# Shaping a minibinder against an AraC/XylS-type domain

A tryptophan, the only one in the binding site, presents its broad ring beside a patch of leucines and phenylalanines. It belongs to the target, an HTH araC/xylS-type domain-containing protein from Acidobacteriota. All structures and binding outcomes here come from computation, not measurement.

Target sequence: MHERVANPWTVENMAASAGMSRSAFALRFKELLGETPLGYLTNWQMHTATGLLREDNRKLFEVARSVGYDSDAAFSKAFKRVLGMAPKAYRRSVAEAPGS

Starting binder, 93 residues: SANEEQVKEFMKLAKKLGLTKEDIDEVVKMEKEEYADEEVDEKEVKKAKKEAKKMSLEERASYLGNQATKQPGDPTLFKEFLETVLEILKENQ

Here is the predicted structure of the unmutated complex.
């Protein structure tokens, strides 16, 4: 009768895990807030921008500057990434009135 | 300003969650993967880093946080932001 040897799951074999890194800040941040650390900052900027886009007569470049962008292209790209549509399209969607 | 408020809240979260220097490399890796397809204006990145060095630590954190959101495809601005945040947290102990 032959006995099987080598149980890889013994307590003694598993105790050699010492030195595992501690929980990463990035993973804890994302678990807590549902977004990456950089995404957190961007989402707040774009949320502020939506409020400014609802105001009459505010030009796109003025909204962009108000939330820290000096490039309309960079602002539009970030806004589309967060809000799912370009800033001009967003403004039109909230300002649109019935047709003539 | 709303940007300054967001950075202040970020610093409170960083303190509560225990941001360390070692964590910064892991965050940079996560952000690089998250924004891998984003175009980078390398001239703006270089300009932002140069301007940040002229600022006090708290002004620098607000500035770098803002600039990092504009160039998410290059994680080095956010790396410098986190390094600045960590330095501020050390000085407030």
């Amino acid at each position: 009768m032959h006995e099987r040897v080598a149980n890889p799951w013994t307590v003694e074999n598993m105790a050699a895990s010492a030195g595992m890194s501690r929980s990463a800040f990035a993973l804890r941040f994302k678990e807590l807030l549902g977004e990456t650390p950089l995404g957190y900052l961007t989402n707040w900027q774009m949320h502020t921008a939506t409020g400014l886009l609802r105001e009459d007569n505010r030009k796109l470049f003025e909204v962009a500057r108000s939330v820290g962008y000096d490039s309309d292209a960079a602002f539009s790209k970030a806004f589309k990434r967060v809000l799912g549509m370009a800033p001009k399209a967003y403004r039109r969607s909230v300002a649109e009135a019935p047709g003539s | 300003s709303a940007n300054e408020e967001q950075v202040k809240e970020f610093m409170k979260l960083a303190k509560k969650l225990g941001l360390t220097k070692e964590d910064i490399d892991e965050v940079v890796k996560m952000e690089k993967e998250e924004y891998a397809d984003e175009e980078v204006d390398e001239k703006e990145v270089k300009k932002a880093k140069k301007e940040a060095k002229k600022m006090s630590l708290e002004e620098r954190a607000s500035y770098l946080g803002n600039q990092a959101t504009k160039q998410p495809g290059d994680p080095t601005l956010f790396k410098e932001f986190l390094e600045t945040v960590l330095e501020i947290l050390k000085e407030n102990q």

Each mutant is built from and compared with the reference, the best design so far. Mutations are always in the binder.

## Loops and the first two helices

Problem 1. What follows from Ala2Asn/Asp37Gly, at the N-terminus and in the loop after helix 2?

Solution. The calculation favors this mutant, which becomes the reference. Asn2 rests against target Thr48, which alanine only grazed, while position 37 has no lasting contact in either form. Elsewhere, binder Glu26 meets target Ser23, and binder Asp23 loses its hydrogen bond to the backbone of target Phe25. Either mutation could account for the gain.

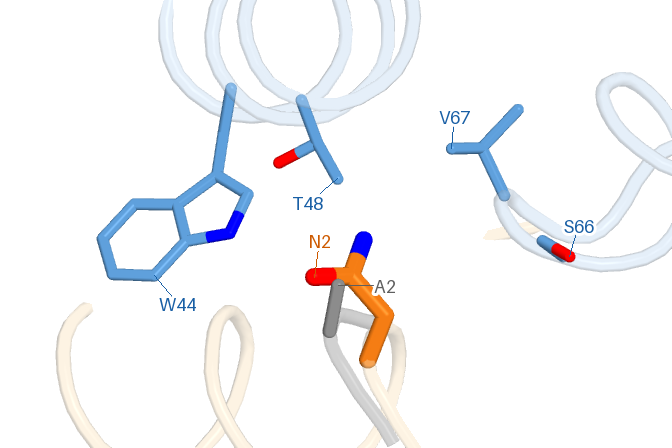
Ala2Asn near target Trp44, Thr48 and Val67, with the old side chain gray, the new one orange and target residues blue. Here and below, any dashes link polar atoms that lie close in one sampled model; a bond that most other predictions lack is treated as absent in the text.

Problem 2. How does Glu9Ile/Val27Ile, in helices 1 and 2, fare?

Solution. It is strongly disfavored. Position 9 still touches target Trp44, and position 27 still meets target Phe25, Ala26 and Pro37. Binder Lys16 gains target Ala15 as binder Glu26 loses target Ser23. These small shifts do not explain so large a drop.

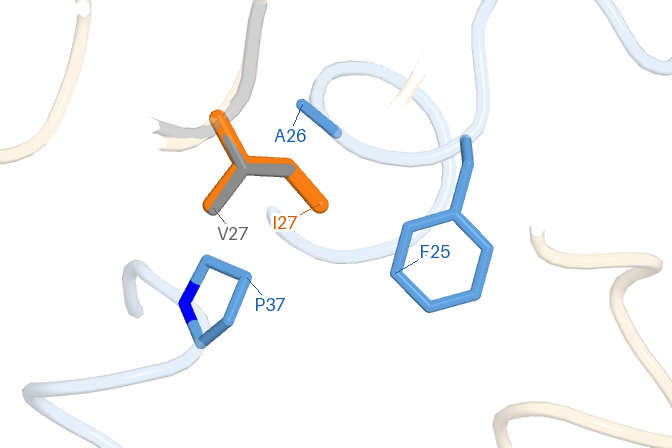
Val27Ile beside target Phe25, Ala26 and Pro37.

Problem 3. What does Gln6Phe/Phe78Tyr do in helices 1 and 5?

Solution. The calculation disfavors it heavily. Phe6 keeps target Leu41 and Trp44 and adds Gln45, but Tyr78 loses target Pro37, retaining only Leu38. Binder helix 2 also gives up packing against target Thr36 and Pro37. The added ring or hydroxyl may disturb how the binder sits.

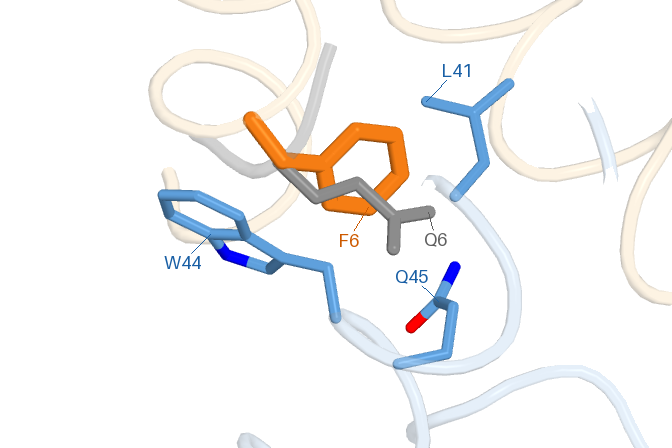
Gln6Phe with target Leu41, Trp44 and Gln45.

## Around the target's phenylalanines

Problem 4. What comes of Leu13Phe/Leu19Lys, in helix 1 and the following loop?

Solution. This pair is disfavored by a wide margin, and no reliable bound structure emerges. In the reference, Leu13 nestles against target Phe29, Leu33 and Tyr40, and Leu19 covers target Phe25. A larger ring could crowd this hydrophobic patch, and a charge would be costly to bury there.

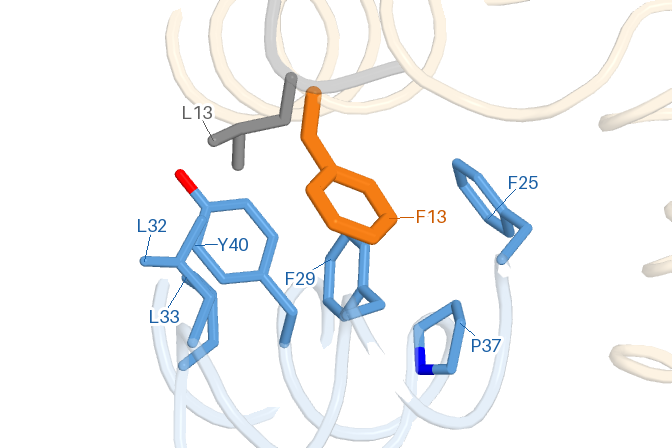
Leu13Phe overlaid on the reference pose, near target Phe29, Leu33 and Tyr40.

Problem 5. How does Leu17Pro/Glu34His, late in helices 1 and 2, compare?

Solution. The calculation strongly disfavors it and cannot place the binder with confidence. Leu17 had touched target Phe25, Phe29 and Leu32, and Glu34 had touched target Thr36. Proline reaches less far than leucine and interrupts helical hydrogen bonding, making it a plausible cause, though His34 may contribute.

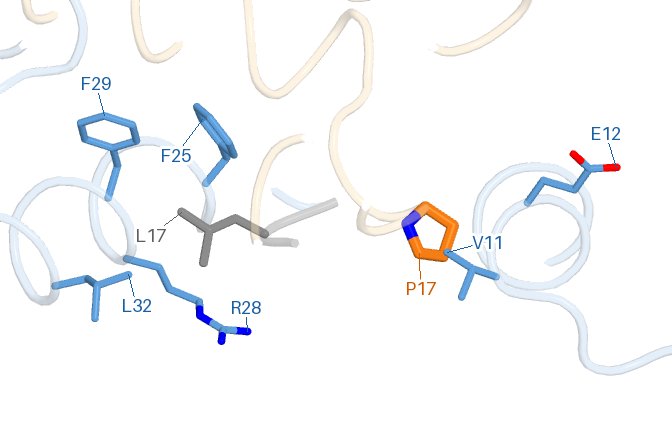
Leu17Pro overlaid on the reference pose, near target Phe25, Arg28, Phe29 and Leu32.

## Helices 4 and 2 against the target

Problem 6. What happens with Asn3Asp/Lys70Leu, at the N-terminus and in helix 4?

Solution. The mutant is disfavored. Leu70 stays against target Tyr69 but forfeits lysine's salt bridge to target Asp70 and hydrogen bond to the backbone of target Gly68. Asp3 loses asparagine's faint contacts. Leucine may offer too little in exchange for the polar bonds, although its effect is not isolated.

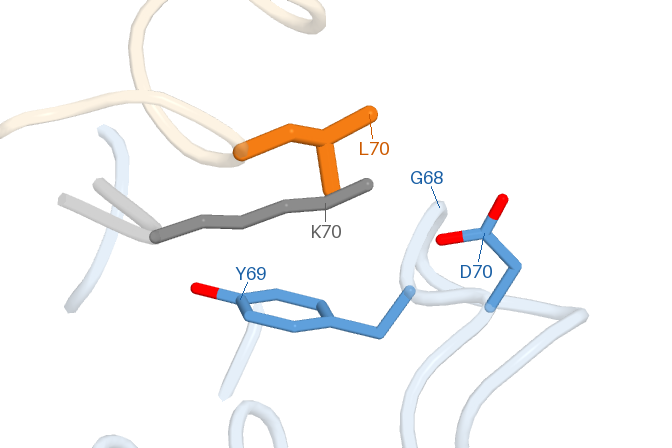
Lys70Leu beside target Gly68, Tyr69 and Asp70.

Problem 7. Where does Asn66Tyr/Gln93Tyr, in helix 4 and at the C-terminus, stand?

Solution. It is sharply disfavored, leaving the binding arrangement uncertain. Asn66 had hydrogen-bonded to target Gln45 and the backbone of target Gly68, whereas Gln93 had no stable contact. The likelier problem is therefore a bulky ring in the close polar setting of position 66.

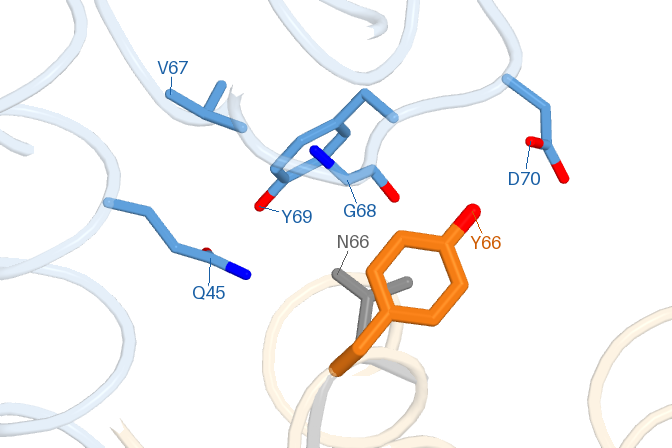
Asn66Tyr overlaid on the reference pose, near target Gln45, Gly68 and Tyr69.

Problem 8. What is the effect of Glu26His/Gly65Val, in helices 2 and 4?

Solution. Favored by the calculation, both mutations enter the reference. His26 trades contact with target Ser23 for packing on target Arg22 and a hydrogen bond to its backbone. Val65 presses on target Leu41, which glycine scarcely reached, and binder Phe78 joins it there. Binder Asn66 loses its hydrogen bond to target Gly68. Valine plausibly fills a hydrophobic gap, but histidine may share the credit.

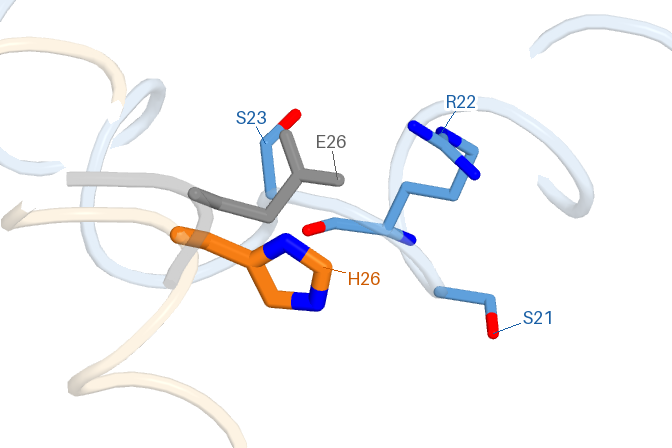
Glu26His with target Ser21, Arg22 and Ser23.

Problem 9. How does Asp23Glu/Ala68Met, lengthening a side chain in each of those helices, turn out?

Solution. It is greatly disfavored. Glu23 gains a hydrogen bond to the backbone of target Phe25, and Met68 packs against target Leu38 and Leu41, where alanine only brushed Leu38. However, binder Val27 loses target Pro37, and binder Met30 and Glu34 lose target Thr36. The same losses accompanied Gln6Phe/Phe78Tyr, suggesting that local gains can come at the expense of helix 2.

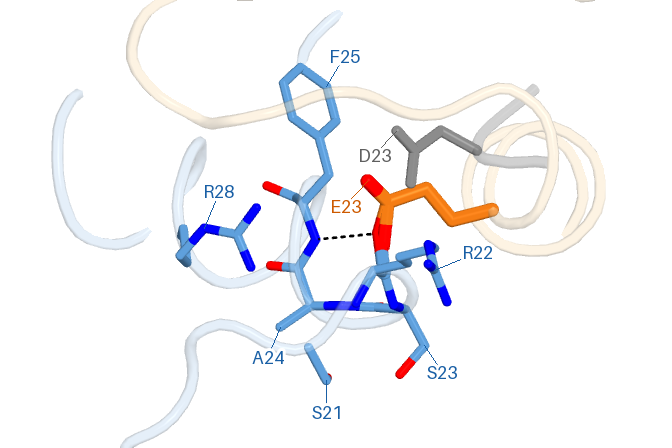
Asp23Glu near target Ser23, Ala24, Phe25 and Arg28.

Problem 10. What does the calculation make of Glu34Leu/Thr69Lys, also in helices 2 and 4?

Solution. It disfavors the pair severely and finds no trustworthy complex. Thr69 had fitted among target Leu41, Thr42 and Gln45, hydrogen-bonding to the last, and a long, charged lysine probably suits that niche poorly. Replacing Glu34, which lay against target Thr36, may also matter.

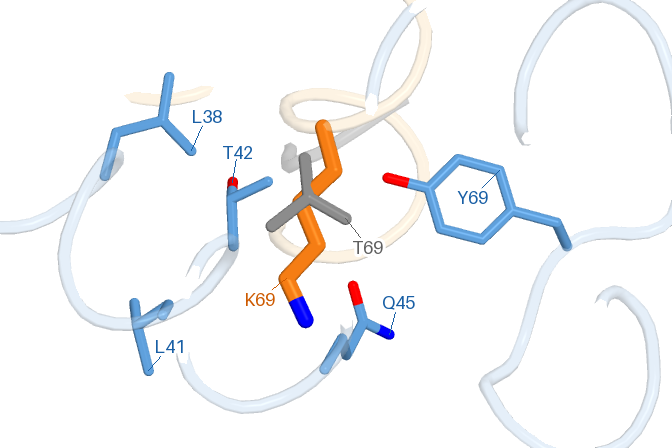
Thr69Lys among target Leu41, Thr42, Gln45 and Tyr69.

Problem 11. What results from Lys29Glu/Lys70Trp, in the same two helices?

Solution. The calculation is essentially indifferent, so the reference stays. Position 29 has no steady contact before or after. Trp70 loses the salt bridge but spreads across target Tyr69, Asp70, Ser71 and Ala74. Broader packing may supply the compensation that leucine did not.

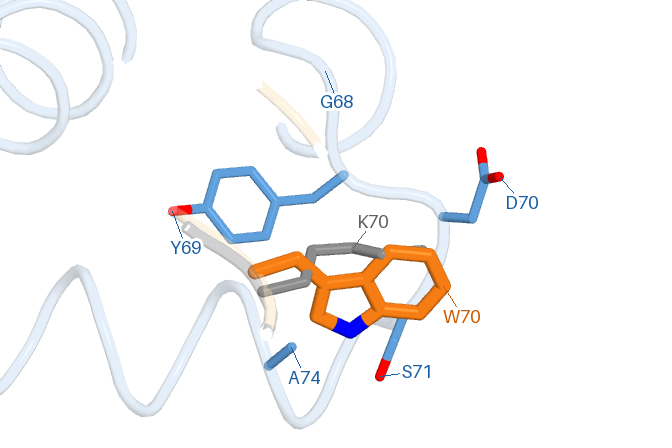
Lys70Trp with target Tyr69, Asp70, Ser71 and Ala74.

## The rim and outer surface

Problem 12. How does Gln67Glu/Thr76Ser, in helices 4 and 5, perform?

Solution. The mutant is favored and becomes the reference. Neither original residue had a persistent target contact, and Ser76 has none. Glu67 lies near target Asp70, where like charges should repel. The contacts leave this gain unexplained.

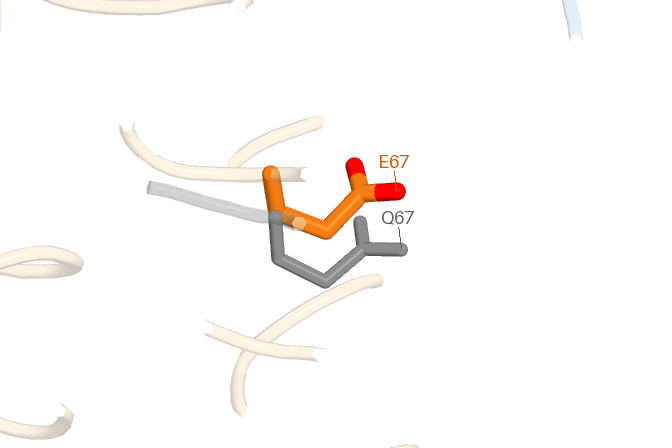
Gln67Glu, with no target residue close enough to be drawn.

Problem 13. What follows from Glu5Asp/Tyr35Arg, in helices 1 and 2?

Solution. The calculation strongly disfavors it. The shorter Asp5 hardly reaches target Trp44, on which glutamate rested. Arg35 gives up tyrosine's packing on target Leu38 and brings positive charge near target Arg81. Several other packing contacts also disappear. Lost coverage and repulsion may both contribute.

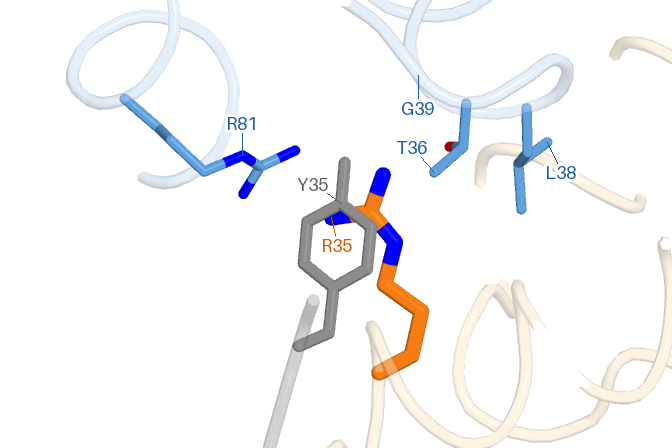
Tyr35Arg near target Thr36, Leu38 and Arg81.

Problem 14. What does Leu57Asp/Lys90Glu do in helices 4 and 5?

Solution. It comes out about level, and the reference is kept. Neither position engages the target in either form, which is consistent with a neutral result. Binder Thr69 gains contact with target Leu41, without evident benefit.

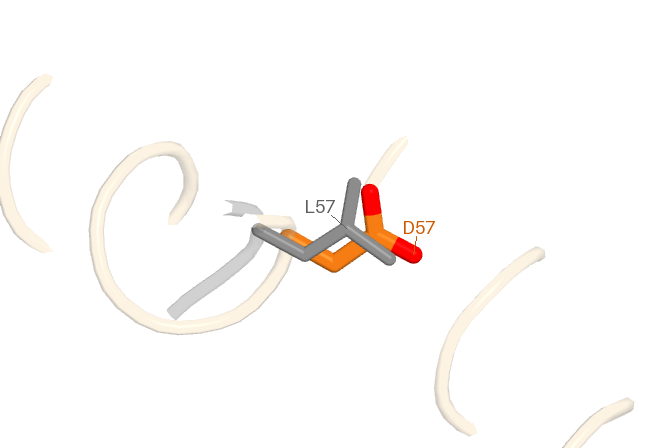
Leu57Asp, with no target residue near enough to show.

## The hydrophobic face

Problem 15. How does Glu5Leu/Leu13Gln, both in helix 1, compare?

Solution. The calculation disfavors it. Leu5 preserves contact with target Trp44, but Gln13 retains only target Leu33, losing Phe29 and Tyr40. A polar amide is probably a poorer partner than leucine for those aromatic rings.

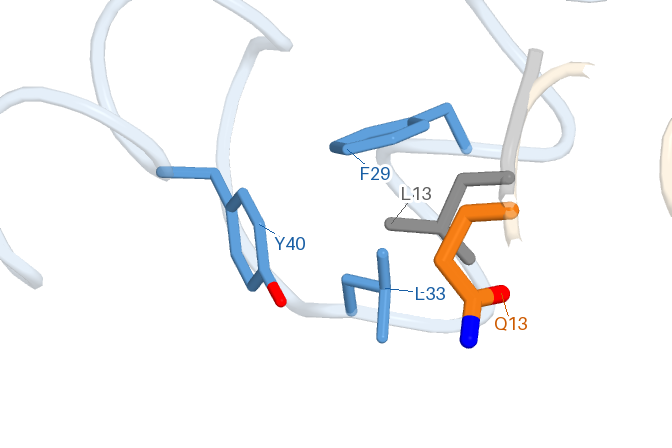
Leu13Gln beside target Phe29, Leu33 and Tyr40.

Problem 16. What happens with Val65Ala/Pro72Met, in helix 4 and the following loop?

Solution. This mutant is heavily disfavored. Ala65 only skims target Leu41, while Met72 settles on target Leu38 and Thr42, making more contact than proline did. Elsewhere, binder Glu38 loses its salt bridge to target Lys77, and binder Thr69 its hydrogen bond to target Tyr69. Reopening the gap at position 65, removing proline's constraint on the loop, or both could be responsible.

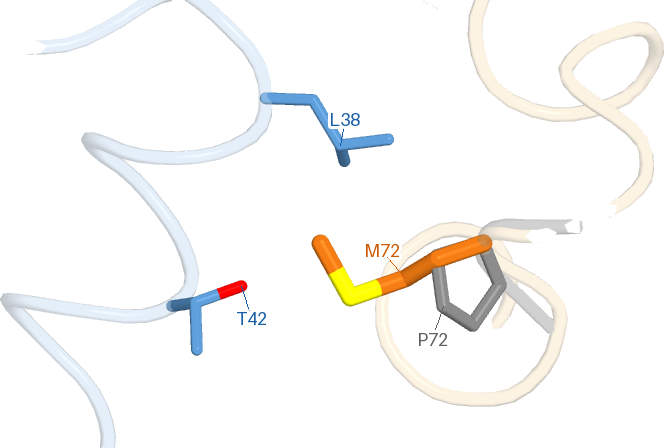
Pro72Met with target Leu38 and Thr42.

## The whole interface

The best design is the mutant from Problem 12, carrying Ala2Asn/Glu26His/Asp37Gly/Gly65Val/Gln67Glu/Thr76Ser. The calculation favors it greatly over the start and models its interface confidently, although the contacts first seen for Asn2 and His26 no longer appear there.

Final sequence: SNNEEQVKEFMKLAKKLGLTKEDIDHVVKMEKEEYAGEEVDEKEVKKAKKEAKKMSLEERASYLVNEATKQPGDPSLFKEFLETVLEILKENQ

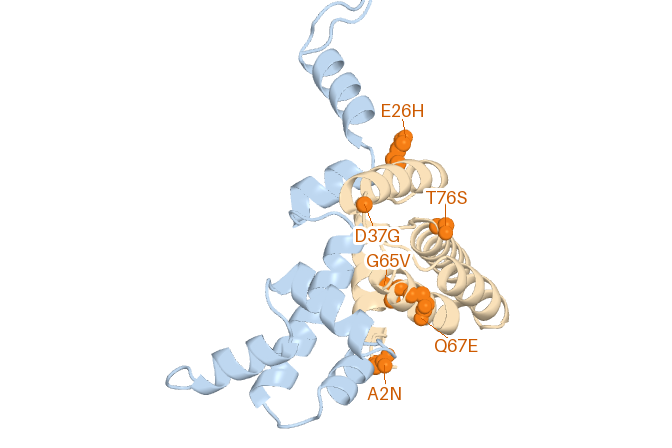
The final complex, with the target pale blue, the binder pale orange and side chains that differ from the start as orange spheres.

The predictions favor a closely fitted hydrophobic center. Binder Phe10, Leu13, Leu17, Leu19 and Val27 cover the patch around target Phe25, Phe29, Pro37 and Tyr40. Binder Val65, Phe78 and Phe81 gather on target Leu41, and binder Tyr35 covers target Leu38. The long polar side chains of binder Glu5, Gln6 and Glu9 reach target Trp44.

Around that center, the favored design keeps compact hydrogen-bonding residues, Asn66 and Thr69, against target Gln45. Binder Glu31 bonds to target Thr36 and the Leu38 backbone, and acidic binder Glu38 pairs with target Lys77 and Arg81. Binder position 70 appears to accept either a salt-bridging lysine or a broadly packing tryptophan.

Because mutations came in pairs, the cautions are inferences. The predictions argue against proline, charge or polar groups in place of the binder's interface leucines, large residues at binder positions 66 and 69, and positive charge beside target Arg81. They also discourage added bulk that costs helix 2 its packing on target Thr36 and Pro37, even when the larger side chain makes new contacts of its own.